Student: Which surface of this TfoX/Sxy family protein does the minibinder cover?

The target: MFDTPGRRRRRRGEGQQDPLARMRNLGPISAARLRAVGIDSPDELRRVGAVEAYLKLRESHPFEISVVFLYALHGAVTETDWRQLSESTRARLRREVMGRT

The starting binder: SKKEKMAKLYDKTLSKVKKLGKNATEETIDLILEEAFDELSKLNGGNFDMSSSELSIIYKAVIEALKEMQ

This is the structural model for those sequences.
Amino acid sequence: MFDTPGRRRRRRGEGQQDPLARMRNLGPISAARLRAVGIDSPDELRRVGAVEAYLKLRESHPFEISVVFLYALHGAVTETDWRQLSESTRARLRREVMGRT
Amino acid sequence: SKKEKMAKLYDKTLSKVKKLGKNATEETIDLILEEAFDELSKLNGGNFDMSSSELSIIYKAVIEALKEMQ
């Protein structure tokens, strides 16, 4: 019966090991931006959705956020390379953003 | 080098906006921005993971082009 008495559970939160940074289309810089607006995990990003996450990011940093990030976030949630998204999907995402002014 | 590629991307973006001339609109500039950020993503391994300075360079190219068009 081995109990591991080690209680020093430290997470080495390097950017490449960050669960957000490992999501498709994302990396350490994108993950840091998401965390800065309160989105701290892949589950939270999936719950909030790409459109709401993008709006939070744009509101906080309006000249540092591209609509391409909206596509990247959608791809992260749906496990799709953002460059493979159809034009109709991209147009729908843009309309959703515009509708939530 | 990455610095040289960023400088070329700046010049390319600036040139594209200037070529719009009086046809510059939010929509046409947005299309140019999409192309520029697509190229920038390729410099970063295909991910959308750009620093604030990289993003700023692209927006500054647009701003500079608009100033030169006055």

Tutor: It covers the target's loop and helix from Asn25 to Arg33, the stretch from Glu64 to Ala72, and Trp82 and Arg94. Every structure here, and every gain, loss or tie, is computed rather than measured. Replacements are always in the binder, and the partners they touch belong to the target. Each design is compared with the parent sequence, the best so far.

Student: What comes of glutamate 34 to arginine, glycine 46 to alanine and asparagine 47 to tyrosine?

Tutor: Glu34 hydrogen-bonds to Tyr71 and pairs with Arg94, Gly46 grazes Trp82 and Arg83, and Asn47 rests against Asn25 and Leu26. Predicted binding is reduced, with no reliable pose. The new arginine may repel target Arg94.

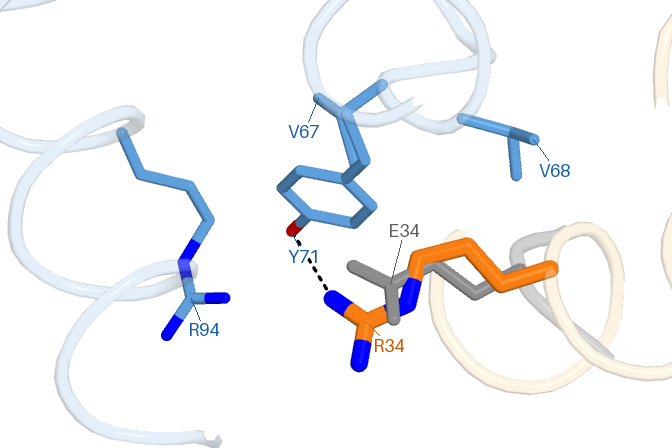
Glutamate 34 to arginine near Tyr71 and Arg94, with the old side chain gray, the new orange and target residues blue. These views use one predicted model apiece and draw its polar contacts as dashes; the description keeps to bonds found in a majority of the models.

Student: And phenylalanine 48 to tyrosine, aspartate 49 to alanine and methionine 50 to glutamine?

Tutor: Phe48 contacts Val68, Phe69 and Ala72, Asp49 hydrogen-bonds to the backbone of Gly27, Ile29 and Ser30, and Met50's backbone bonds to Arg33. This design ranks lower. Its placement is uncertain, but alanine cannot make aspartate's side-chain bonds.

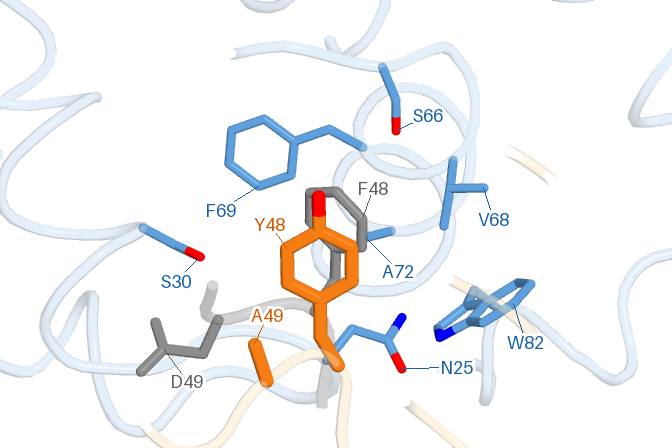
Phenylalanine 48 to tyrosine and aspartate 49 to alanine, near target Ser30 and Phe69.

Student: Glutamate 34 to aspartate, lysine 42 to leucine and aspartate 49 to proline?

Tutor: Glu34 reaches Arg94, Lys42 brushes Arg83, and Asp49 holds Ser30. Predicted binding is greatly reduced, and no clear pose emerges. Proline lacks the carboxylate and may distort the binder's loop.

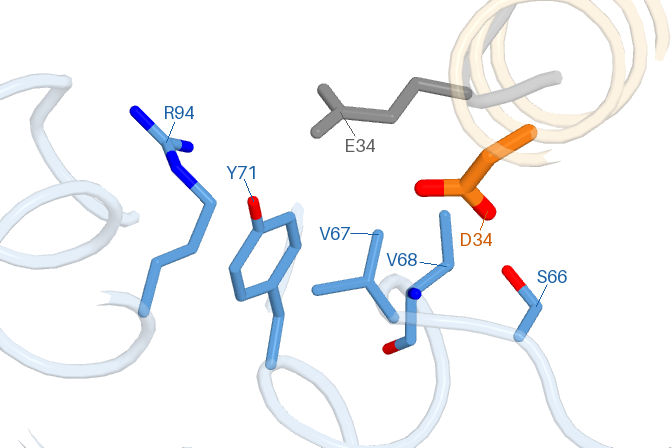
Glutamate 34 to aspartate, overlaid on the parent's pose near target Tyr71 and Arg94.

Student: What about glutamate 34 to aspartate, phenylalanine 48 to glutamate and methionine 50 to phenylalanine?

Tutor: The originals meet Tyr71, Phe69 and Arg33, respectively. The design ranks lower, without a dependable structure. A charge at binder position 48 probably suits its nonpolar surroundings poorly.

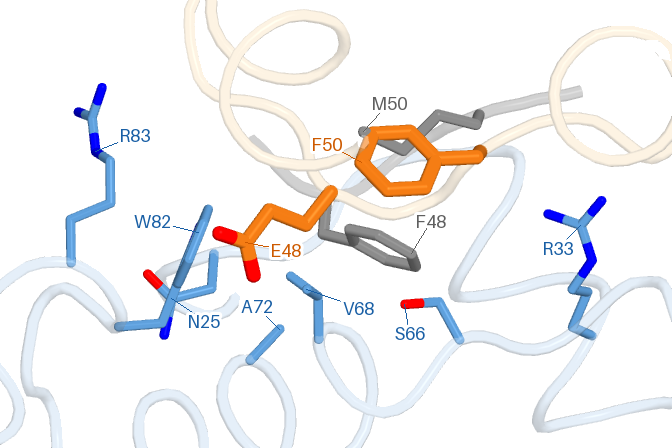
Phenylalanine 48 to glutamate and methionine 50 to phenylalanine, overlaid on the parent's pose near target Arg33 and Val68.

Student: Phenylalanine 37 to isoleucine, aspartate 49 to glutamate and serine 52 to proline?

Tutor: Phe37 lies against Ser66 and Val68, Asp49 bonds to Ser30, and Ser52 to Arg33 and Glu64. Predicted binding is reduced, leaving the contacts unresolved. Glutamate may be too long, and proline could disturb the binder's third helix.

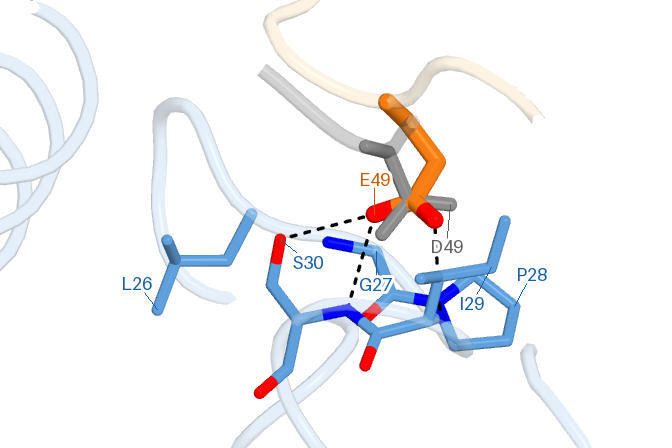
Aspartate 49 to glutamate, beside target Leu26 through Ser30.

Student: How about serine 41 to valine and lysine 42 to leucine?

Tutor: Ser41 only skims Trp82, as Lys42 does Arg83. Predicted binding is improved, and this becomes the parent sequence. Val41 now sits against Trp82 and Leu42 against Arg83. The added nonpolar contact plausibly outweighs Phe48 losing Ala72 and Ser52 losing its bond to Arg33.

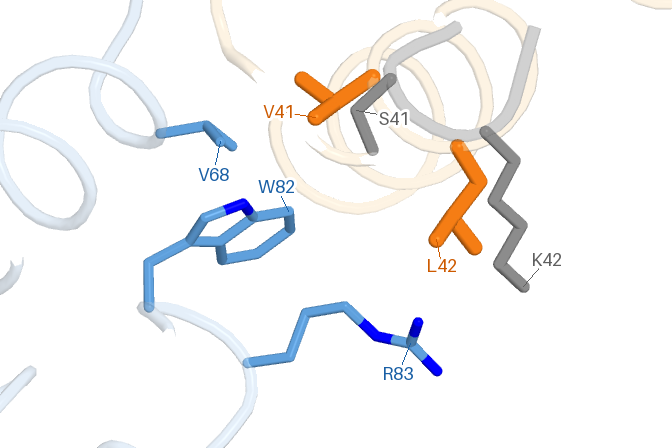
Serine 41 to valine and lysine 42 to leucine, near target Trp82 and Arg83.

Student: Valine 41 to isoleucine with leucine 55 to tyrosine?

Tutor: Val41 touches Trp82, and Leu55 touches Glu64. The pair ranks far lower, with no trustworthy pose. Either larger side chain might crowd the interface.

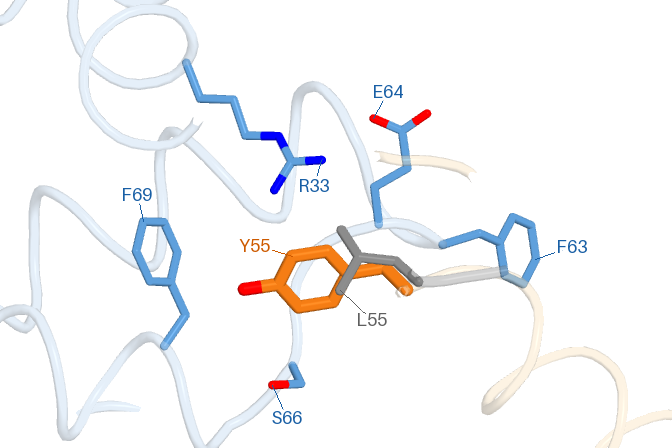
Leucine 55 to tyrosine, near target Phe63 and Glu64.

Student: Leucine 43 to isoleucine and methionine 50 to isoleucine?

Tutor: Leu43 has no lasting partner, while Met50's backbone bonds to Arg33. Predicted binding is sharply reduced and the pose is uncertain. The contacts do not explain this.

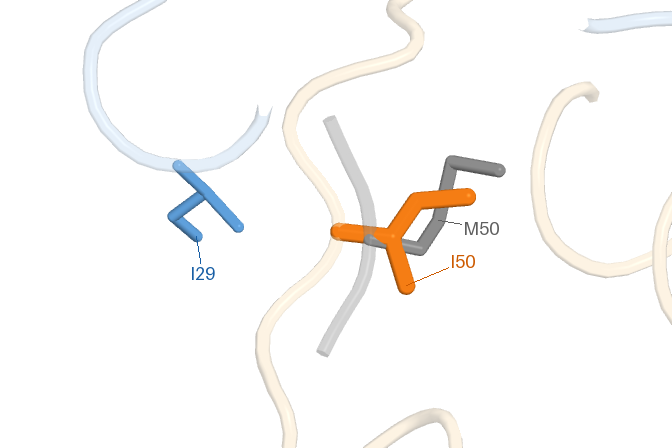
Methionine 50 to isoleucine, near target Ile29.

Student: What happens with glutamate 34 to tryptophan and aspartate 38 to phenylalanine?

Tutor: Glu34 contacts Val67 and bonds to Tyr71, and Asp38 leans on Trp82. This ranks much lower, lacking a settled pose. Bulky rings may fit poorly where acids face an arginine-bearing surface.

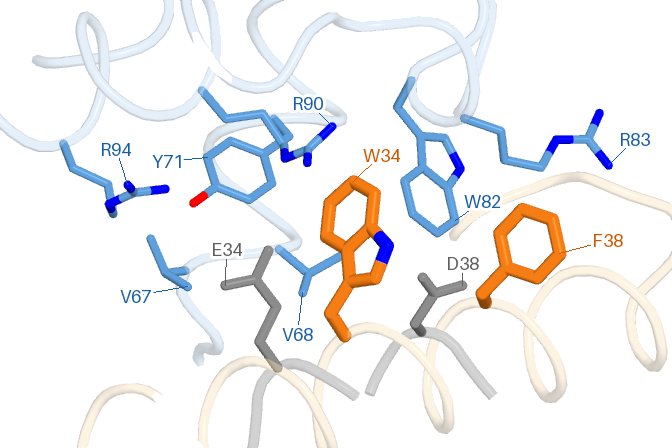
Glutamate 34 to tryptophan and aspartate 38 to phenylalanine, near target Tyr71, Trp82 and Arg90.

Student: Leucine 42 to methionine, aspartate 49 to isoleucine and serine 52 to alanine?

Tutor: Leu42 meets Arg83, Asp49 bonds to Ser30, and Ser52 to Glu64. Predicted binding is strongly reduced. The new contacts are unclear, but losing both polar side chains is a likely cause.

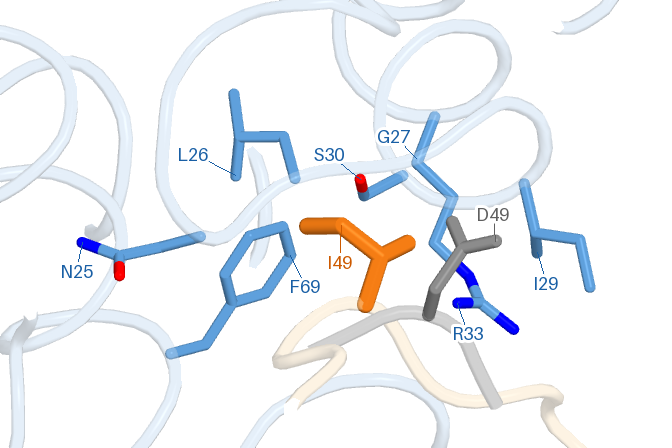
Aspartate 49 to isoleucine, overlaid on the parent's pose near target Gly27 and Ser30.

Student: And glutamate 34 to arginine, phenylalanine 48 to tyrosine and aspartate 49 to asparagine?

Tutor: Their partners include Tyr71, Phe69 and Ser30, respectively. The design ranks far lower and cannot be placed reliably. Asparagine keeps aspartate's shape without its charge, which may matter, though either other replacement could contribute.

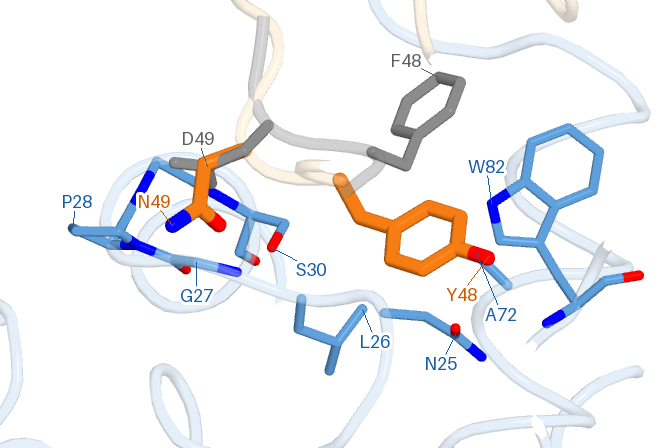
Phenylalanine 48 to tyrosine and aspartate 49 to asparagine, overlaid on the parent's pose near target Ser30 and Ala72.

Student: Aspartate 49 to arginine, serine 51 to leucine and leucine 55 to methionine?

Tutor: Asp49 grips the backbone around Ile29, Ser51 grazes Ile29 and Arg33, and Leu55 meets Glu64. Predicted binding is heavily reduced, with no firm pose. A target helix begins at Pro28, and its exposed backbone NH groups should favor an acid over arginine.

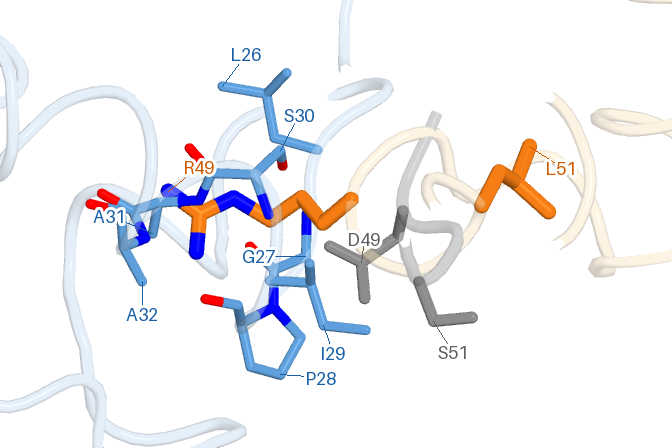
Aspartate 49 to arginine and serine 51 to leucine, overlaid on the parent's pose near target Leu26 through Ala32.

Student: Valine 41 to alanine, aspartate 49 to glutamine and serine 52 to asparagine?

Tutor: These positions touch Trp82, Ser30 and Glu64, in that order. The result ranks much lower, its geometry unresolved. Alanine offers less packing surface, and glutamine probably caps the target helix poorly.

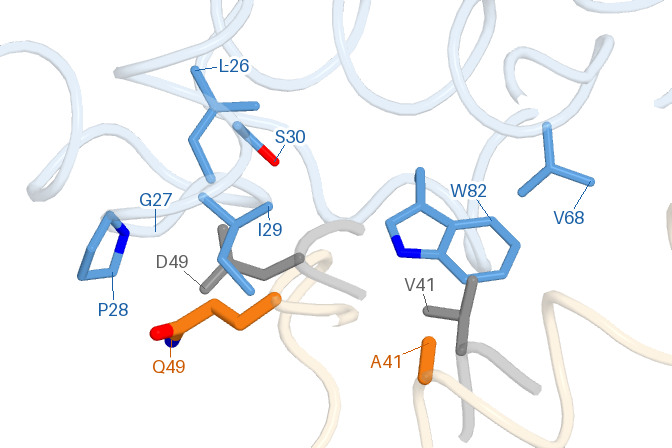
Aspartate 49 to glutamine and valine 41 to alanine, near target Ser30 and Trp82.

Student: What of asparagine 47 to glutamine and aspartate 49 to valine?

Tutor: Asn47 bonds to the backbone of Leu26, and Asp49 to the backbone just beyond. Predicted binding is greatly reduced, without a credible pose. Both replacements may disrupt this run of hydrogen bonds.

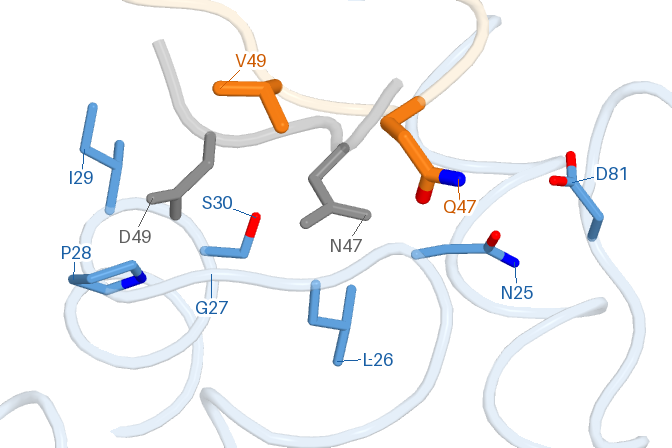
Aspartate 49 to valine and asparagine 47 to glutamine, beside target Asn25 through Ser30.

Student: Glutamate 34 to tyrosine with aspartate 49 to tryptophan?

Tutor: Glu34 bonds to Tyr71, and Asp49 to Gly27, Ile29 and Ser30. This ranks far lower. No dependable pose results, and large rings presumably cannot reproduce the acids' bonds.

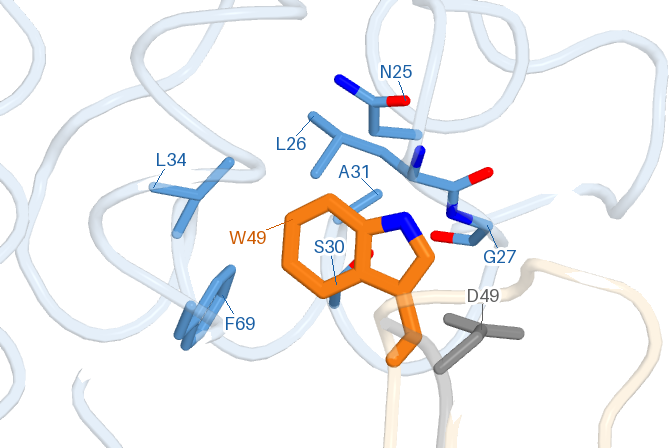
Aspartate 49 to tryptophan, overlaid on the parent's pose near target Gly27 and Ser30.

Student: Isoleucine 32 to valine, aspartate 38 to glutamate and leucine 42 to glutamate?

Tutor: Ile32 has no consistent partner, Asp38 touches Trp82, and Leu42 touches Arg83. Predicted binding is greatly improved, giving a new parent sequence. Glu38 and Glu42 keep those contacts and add salt bridges to Arg90 and Arg83, respectively, while Val32 still lacks a partner. Charge pairing is the likely reason, though no replacement is isolated.

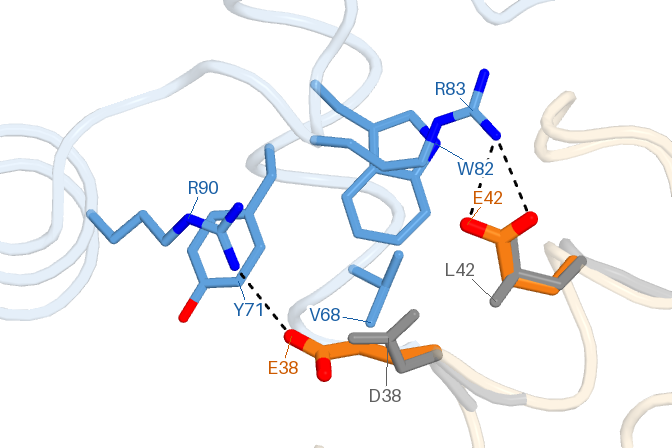
Aspartate 38 to glutamate and leucine 42 to glutamate, near target Trp82, Arg83 and Arg90.

Student: And aspartate 30 to glutamate, methionine 50 to isoleucine and leucine 55 to alanine?

Tutor: Asp30 makes no stable contact, Met50's backbone bonds to Arg33, and Leu55 meets Glu64. The design ranks higher and becomes the parent sequence. Glu30 reaches Val67, while Ile50 and Ala55 keep the old partners. Phe37 and Phe48 gain Ile65, Phe48 loses Ser66, and Asn47 regains its bond to Leu26. The binder may settle more snugly. Ile50 also appears in a design that ranks far lower, so the accompanying residues seem to matter.

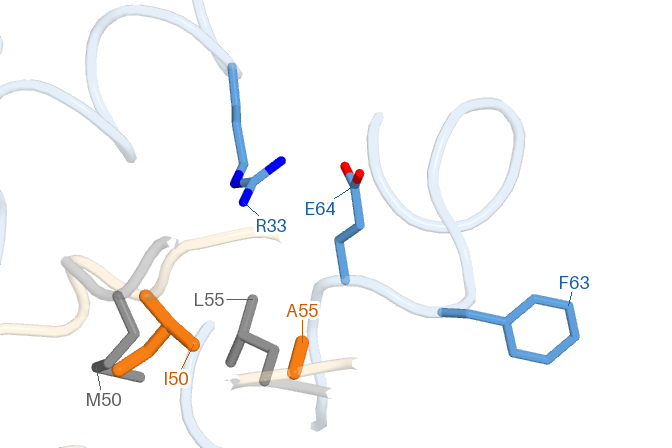
Leucine 55 to alanine and methionine 50 to isoleucine, near target Arg33, Phe63 and Glu64.

Student: Which design is best overall?

Tutor: This last one, which ranks far higher than the start and has a confidently predicted interface. It carries Glu30, Val32, Glu38, Val41, Glu42, Ile50 and Ala55.

Its sequence: SKKEKMAKLYDKTLSKVKKLGKNATEETIELVLEEAFEELVELNGGNFDISSSEASIIYKAVIEALKEMQ

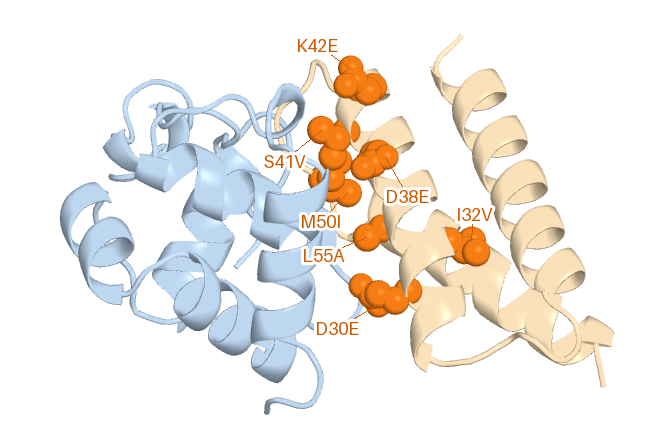
The final complex, target pale blue and binder pale orange, with side chains that differ from the start as orange spheres.

Student: So what does this target want from a binder?

Tutor: The predictions favor glutamates at binder positions 34, 38 and 42, facing target Arg94, Arg90 and Arg83, with a compact nonpolar residue at 41 against Trp82. They favor keeping binder Phe37 and Phe48 on the patch around target Val68, binder Asn47 and Asp49 bonded to the target backbone, and a small polar residue at 52 for target Glu64.

Every design replacing binder Glu34, Phe48, Asp49 or Ser52 ranks lower, although none is changed alone. The predictions argue against reversing the interface's negative charges, swapping its acids for bulky rings, or putting proline in or just after the binding loop.